Side-chain replacements in a minibinder against sarcosine oxidase subunit gamma

A helical tryptophan sits at the centre of this site on sarcosine oxidase subunit gamma from Hyphomicrobiales, with a strand edge and several charged side chains nearby. All structures here are computer models, and the effects on binding are predicted from them rather than measured.

Target sequence: MLQVLGAPAEVGKSGEIADKYGFSVRKNGPADRFWVADQPVSSGFLPEISAQWPELSVVDQSHGRVRIAIEGDAVEDVLAKGTGIDLANFEVGSATTTLIGHIATHITRIAPDRFELMVLRGFAESLWHDLETMIREFI

Starting minibinder, 94 residues: RSIFAIAYLLGDAEAVGGEFSRNGDLYRLAFRIRDPELRERFIEALRSLPSSSRFYPDPDDPDLIIVDNLDSEEADRVFDFFRSAGFPVPRLSR

The two are predicted to dock like this:
């Protein structure tokens, strides 16, 4: 995964570049996006993108961040235990940074019953444990 | 009954994950572990637990380990073991 930073106008229109290279774009703020791909990023990609679009700062987050999927018919009820987001109004494709418990977490709604969570690697085990605990208390 | 799945992702693949459900008072825990060395360590440790007779590899999916018919206390031990083994965070370097 990559993080794309810059002026809000430049970042806001970077979605066409992401589409060209096969990334899904996830909003993190007006000047901040995550680009997520199904395939590994080639070693020459970051220099190429930085050269072609110098107005964007592209950071490789593949080693520093972890993606966790959670899915279930009652997944909103599970996540509501740990986050203050109004999940009923958090449409598919919506993404933001929030807290789950005390952990800063980027959340994306992938499908009605599926979410993806992105966290700093150092917090990944703690978040996993919190999710397991919330699942056990719910079932 | 409620069914939940949770997984670490690497690209579009589940590197380490679990599917957790309950039917009445009994739990079913299914673990997907793609790394064969990590999977063998998990199986070996499961054999040390009192619930060892209730786990089996899926015959059609060698990455999938099922631990079935657990009471609440047995399920808690399997969850605690999974956590303590350091499973949740696979190596993500590429």
């Amino acid at each position: 995964m990559l993080q794309v930073l810059g002026a809000p106008a430049e970042v806001g229109k970077s979605g066409e570049i992401a589409d060209k290279y096969g990334f899904s774009v996830r909003k993190n703020g007006p000047a901040d996006r995550f680009w997520v791909a199904d395939q590994p990023v080639s070693s020459g990609f970051l220099p190429e993108i930085s050269a072609q679009w110098p107005e964007l700062s592209v950071v490789d987050q593949s080693h520093g961040r972890v993606r966790i999927a959670i899915e279930g018919d009652a997944v909103e009820d599970v996540l509501a235990k740990g986050t203050g987001i109004d999940l009923a109004n958090f449409e598919v494709g919506s993404a933001t940074t929030t807290l789950i418990g005390h952990i800063a977490t980027h959340i994306t709604r992938i499908a009605p019953d599926r979410f993806e969570l992105m966290v700093l690697r150092g917090f990944a085990e703690s978040l996993w444990h919190d999710l397991e605990t919330m699942i056990r208390e719910f079932i | 009954r409620s069914i939940f799945a949770i997984a670490y992702l690497l690209g579009d693949a589940e590197a380490v994950g679990g599917e957790f459900s309950r039917n009445g008072d009994l739990y079913r825990l299914a673990f997907r572990i793609r790394d064969p060395e990590l999977r063998e360590r998990f199986i070996e440790a499961l054999r040390s637990l009192p619930s060892s007779s209730r786990f089996y590899p899926d015959p059609d999916d060698p990455d999938l380990i099922i631990v079935d018919n657990l009471d609440s206390e047995e399920a808690d031990r399997v969850f605690d073991f999974f956590r303590s083994a350091g499973f949740p965070v696979p190596r993500l370097s590429r």

The binder's first strand pairs with target R67, A69 and E71 and lays I6 and Y8 against the tryptophan, W128. Its second helix meets target H129, E132 and R136. Each candidate is made from, and compared with, the template: the best design so far. Replacements always refer to binder residues.

F79→W in the second helix and loop replacement L92→Y give a much poorer predicted binder. F79 originally rests on target E132 and R136, while L92 only grazes the target. No reliable pose emerges, so the cause is unclear.

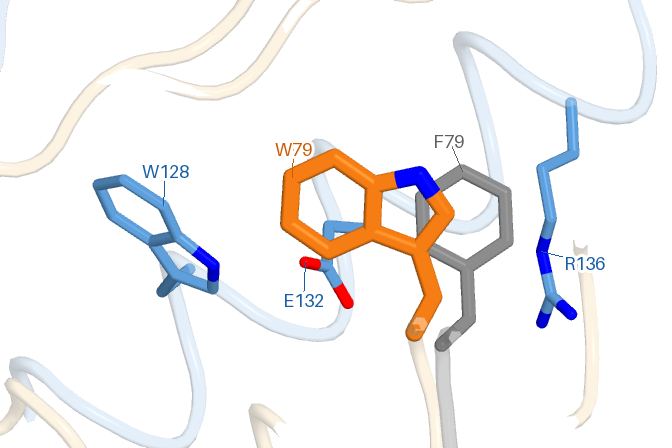
F79→W overlaid on the earlier pose near target W128, E132 and R136, with the old side chain gray, the new one orange and target residues blue. Throughout, dashed lines are the polar contacts of just the one model drawn; the text goes by what most predictions agree on, which may be fewer bonds.

With A5→L in the first strand and D76→A in the second helix, computed binding goes down sharply. This candidate cannot be placed with confidence, but alanine cannot keep D76's salt bridge to target R136, a plausible cost.

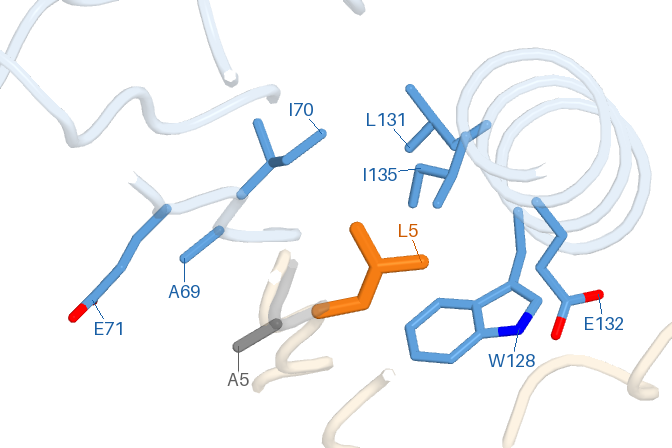
A5→L near target A69, I70 and E71.

The first-strand pair A5→I and A7→S is predicted to bind more tightly and becomes the template. Both positions keep their backbone hydrogen bonds, to target E71 and A69 respectively. The benefit may be indirect: binder F87 now meets target W128 and binder Y27 reaches target R136, though some other packing is lost.

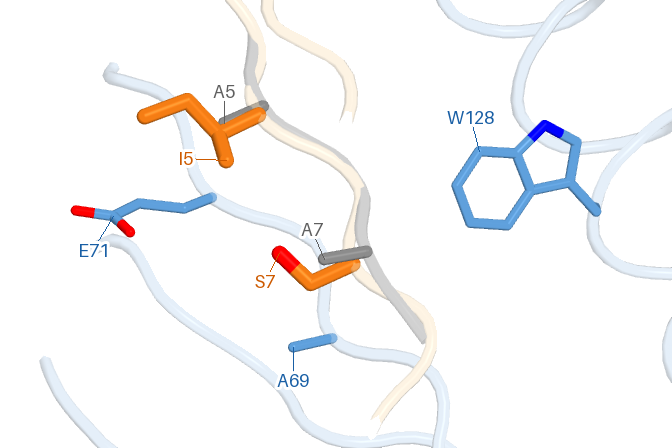
A5→I and A7→S with target A69, E71 and W128.

For L9→R in the first strand and F82→H in the second helix, computed binding goes up, and both are carried forward. R9 forms a salt bridge with target D38, despite lying near the positive target R67. Position 82 trades packing on target W128 for a hydrogen bond to E132. Either polar pairing could contribute.

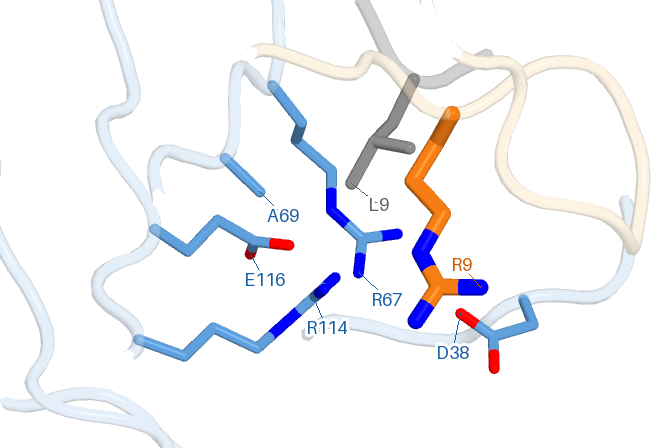
L9→R among target D38, R67 and E116.

Combining F79→L with loop replacement F87→V yields a far poorer predicted binder, without a dependable pose. In the template, F79 covers target E132 and R136, and F87 covers target A124, E125 and W128. Smaller aliphatic side chains may not span these surfaces.

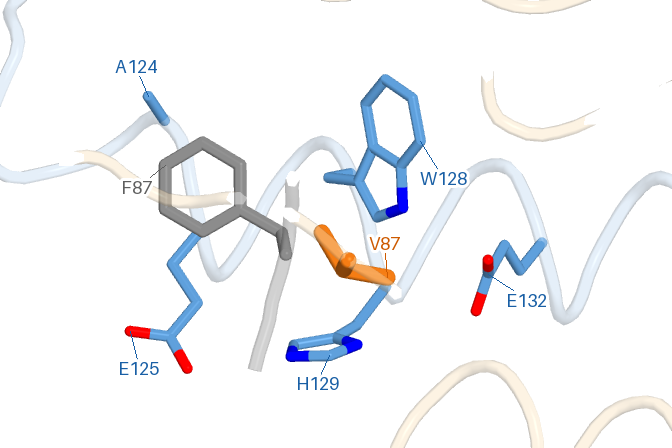
F87→V beside target A124, E125 and W128.

The candidate with S72→T in the second helix and F87→T is predicted to bind more weakly. Position 72 loses its hydrogen bonding to target R136, and T87 keeps target E125 and W128 but misses A124. Either loss may matter.

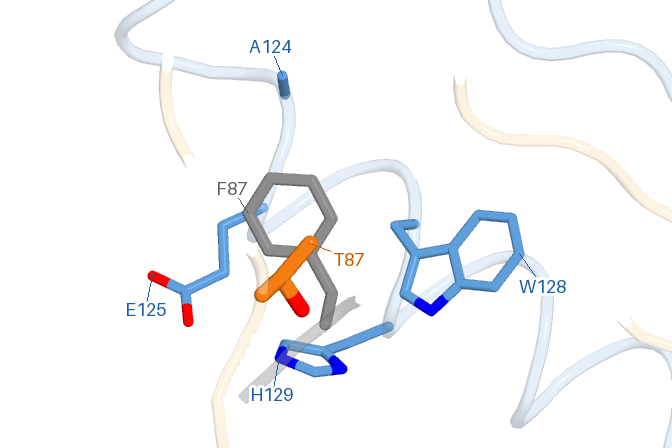
F87→T beside target A124, E125 and W128.

When I6→L accompanies F79→R, computed binding goes down steeply. L6 retains the hydrophobic partners of isoleucine and adds target I70. R79, however, puts a positive charge beside target R136, where the phenyl ring packs in the template, making repulsion a likely explanation.

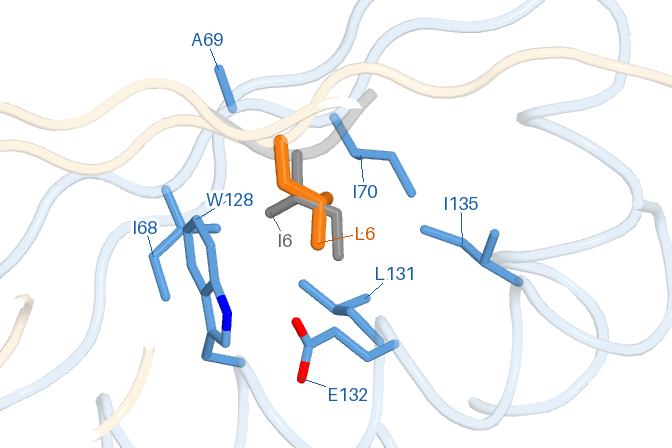
I6→L among target I70, W128, L131 and I135.

Y8→D with L92→H makes a poorer predicted binder. Aspartate gives up the tyrosine's packing against target W128, and histidine only brushes target H63, whereas leucine rests on both H63 and R121. Reduced nonpolar contact is a plausible cause.

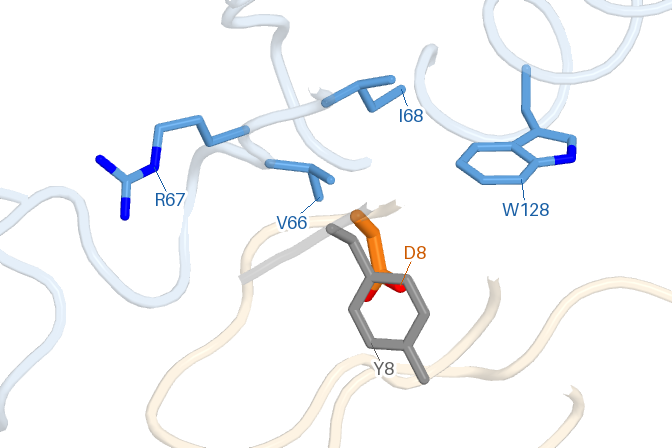
Y8→D near target V66, R67 and W128.

With G18→D in the second strand and R83→L in the second helix, the design is predicted to bind more weakly. D18 reaches target W128 but brings its negative charge close to E132, while L83 cannot keep the hydrogen bond to target T133. Both changes may be unfavorable.

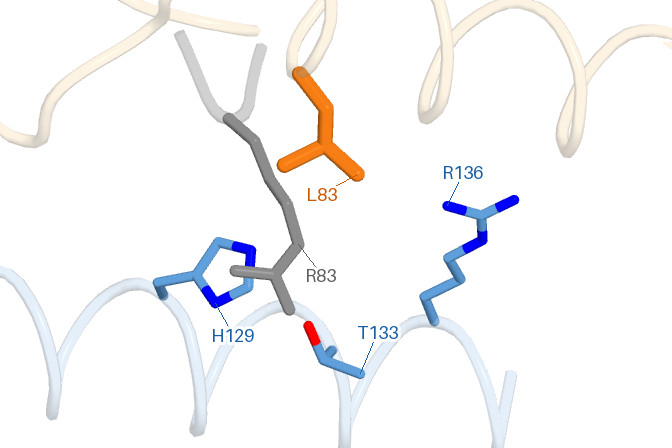
R83→L near target H129, T133 and R136.

Computed binding goes down for F4→L in the first strand with Y27→H in the third. F4 fills a pocket formed by target G72, A74, V78, I135, F138 and I139, whereas leucine reaches only V78 and I135. Position 27 still touches target I139, so the underfilled pocket is the likelier cause.

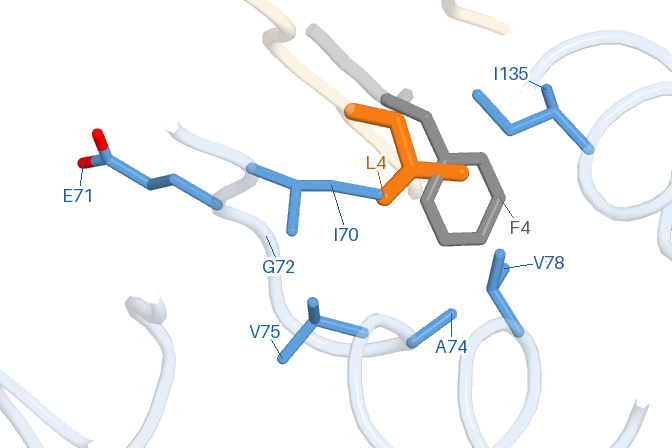
F4→L among target G72, A74, V78 and I135.

Loop replacement D12→E together with D76→P produces a much poorer predicted binder. E12 gains packing on target Q39 and P40, but P76 merely touches target R136, without the salt bridge. Proline may also distort the binder's helix.

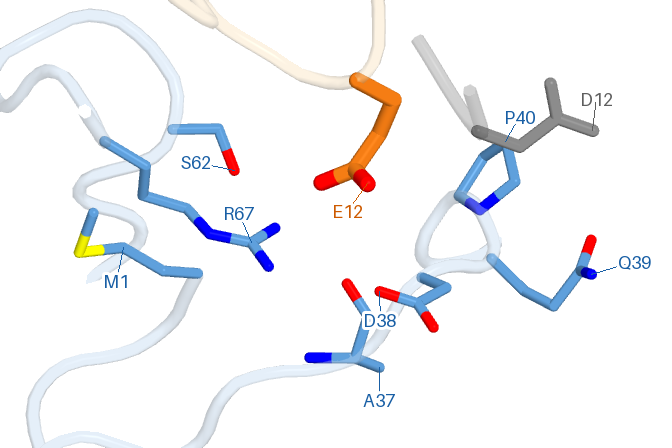
D12→E near target D38, Q39 and P40, with the old binder overlaid on the new pose.

The F87→Y and L92→V candidate is predicted to bind more weakly. The ring at 87 leaves target A124 and W128 for H129 while keeping E125, and the shorter V92 loses target H63 and R121. Both loop positions appear to fit less well.

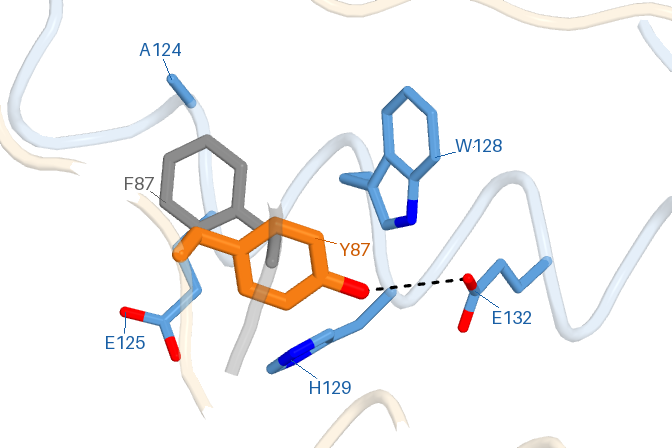
F87→Y beside target E125, W128 and H129.

Pairing F4→Y with H82→T sends computed binding far down. Tyrosine loses target A74, F138 and I139, perhaps because its hydroxyl suits the nonpolar pocket poorly. T82 drops the hydrogen bond to target E132 and finds no lasting partner.

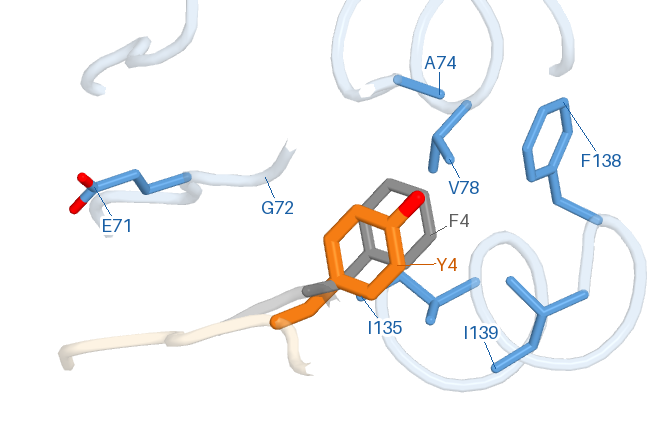
F4→Y among target V78, I135, F138 and I139.

R9→K with second-helix A75→W is predicted to bind much more weakly. Lysine hydrogen-bonds to the backbone of target D38 in place of the salt bridge. Tryptophan adds packing on target R136 and I139, where alanine makes little contact. These changes do not readily explain so large a drop.

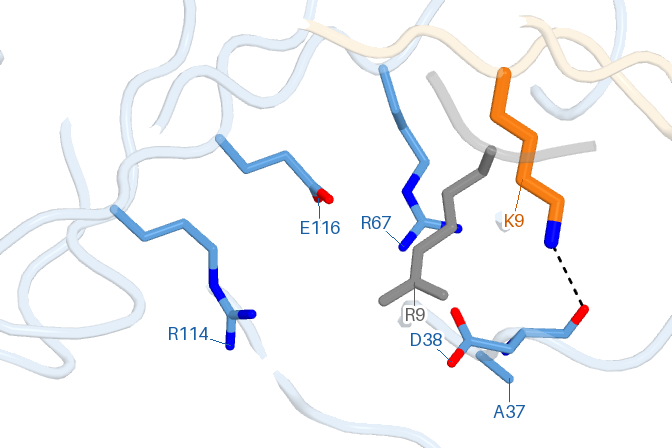
R9→K near target D38 and R67.

D76→Y and L92→H give a far poorer predicted binder. Tyrosine lies against target R136 without balancing its charge, and H92 loses leucine's hold on target H63 and R121. The missing salt bridge is again a plausible contributor.

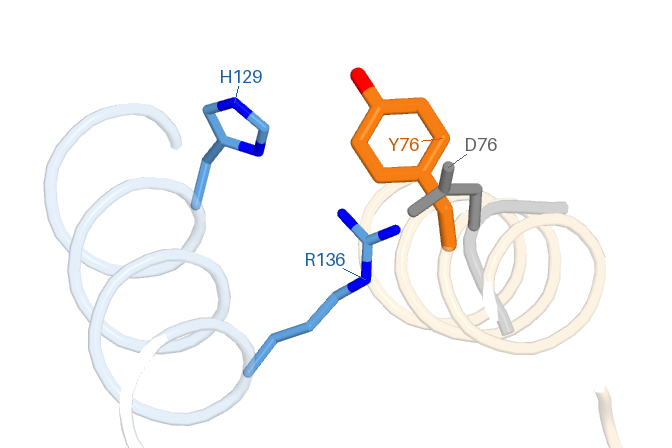
D76→Y near target H129 and R136, with the old binder overlaid on the new pose.

With G17→R in the second strand and loop replacement P88→V, computed binding goes up, and this candidate becomes the template. Local contacts do not explain it: position 17 still only skims target W128, and position 88 exchanges packing on W128 for a glancing contact with target R121. Elsewhere, binder Y8 gains target V66, I68 and A124, though it also does so in some poorer candidates, and binder R9 loses its salt bridge to target D38.

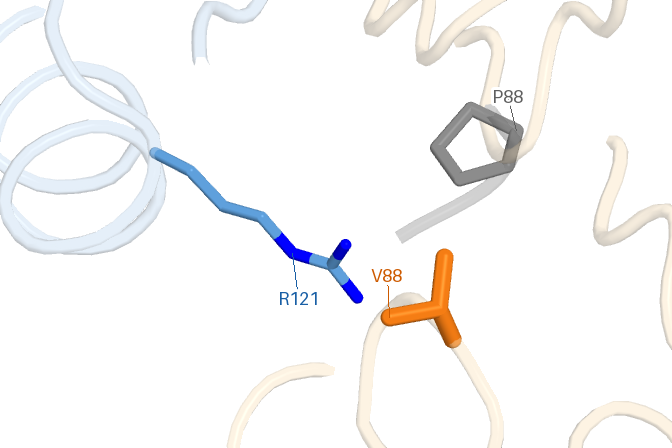
P88→V near target R121, with the old binder overlaid on the new pose.

A candidate carrying S7→M and D76→Q is predicted to bind more weakly. Position 7 exchanges its backbone hydrogen bond to target A69 for packing on V66, I68, A124 and W128, which suggests disturbed strand pairing. Q76 retains a hydrogen bond to target R136 but lacks the complementary charge.

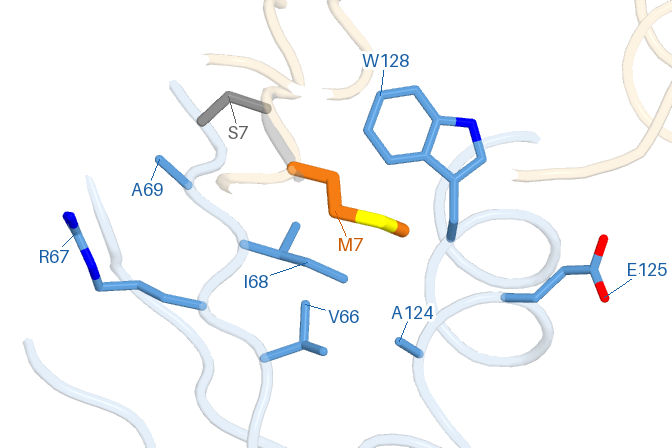
S7→M among target V66, I68, A69 and W128.

F31→Y in the third strand with F79→Y is a poorer predicted binder. Y31 gains a hydrogen bond to target E132, while the ring at 79 keeps E132 but shifts from target R136 to H129. Leaving R136 may outweigh the new bond.

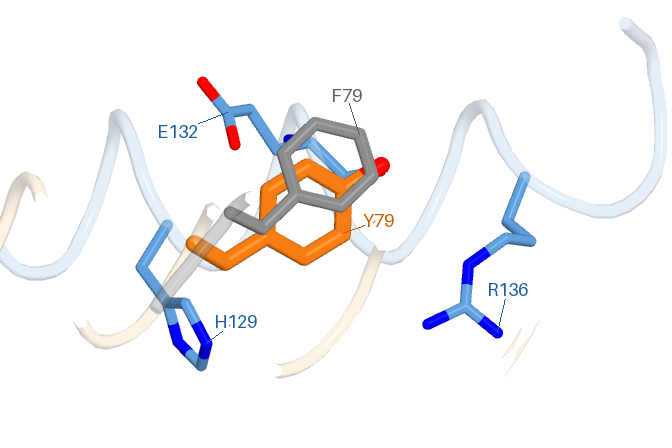
F79→Y beside target H129, E132 and R136.

The best design carries A5→I, A7→S, L9→R, G17→R, F82→H and P88→V. It is a far better predicted binder than the start, and its interface is modelled with confidence.

Final sequence: RSIFIISYRLGDAEAVRGEFSRNGDLYRLAFRIRDPELRERFIEALRSLPSSSRFYPDPDDPDLIIVDNLDSEEADRVFDFHRSAGFVVPRLSR

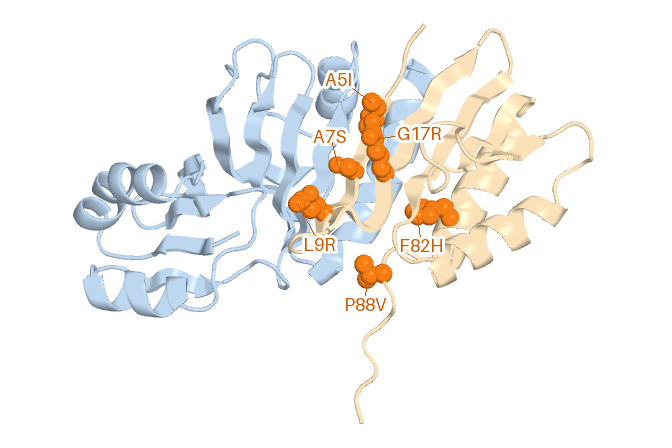
The final complex, with the target pale blue, the binder pale orange and side chains that differ from the start as orange spheres.

Because replacements come in pairs, preferences at single positions are inferences. The predictions favor a binder strand whose backbone at positions 5, 7 and 9 pairs with target E71, A69 and R67, here using isoleucine, serine and arginine. Between these, they favor phenylalanine at 4 for the pocket around target V78 and I135, and a hydrophobic I6 and aromatic Y8 against target I68 and W128.

Along the target helix, the predictions favor binder aspartate at 76 and serine at 72 to engage target R136, phenylalanine at 79 across target E132 and R136, and phenylalanine at 87 against target E125 and W128. Binder H82 and R83 complete this face at target W128 and H129. They disfavor removing the negative charge at 76, shrinking or hydroxylating the rings at 4, 79 and 87, replacing leucine at 92, and placing like charges beside target E132 or R136.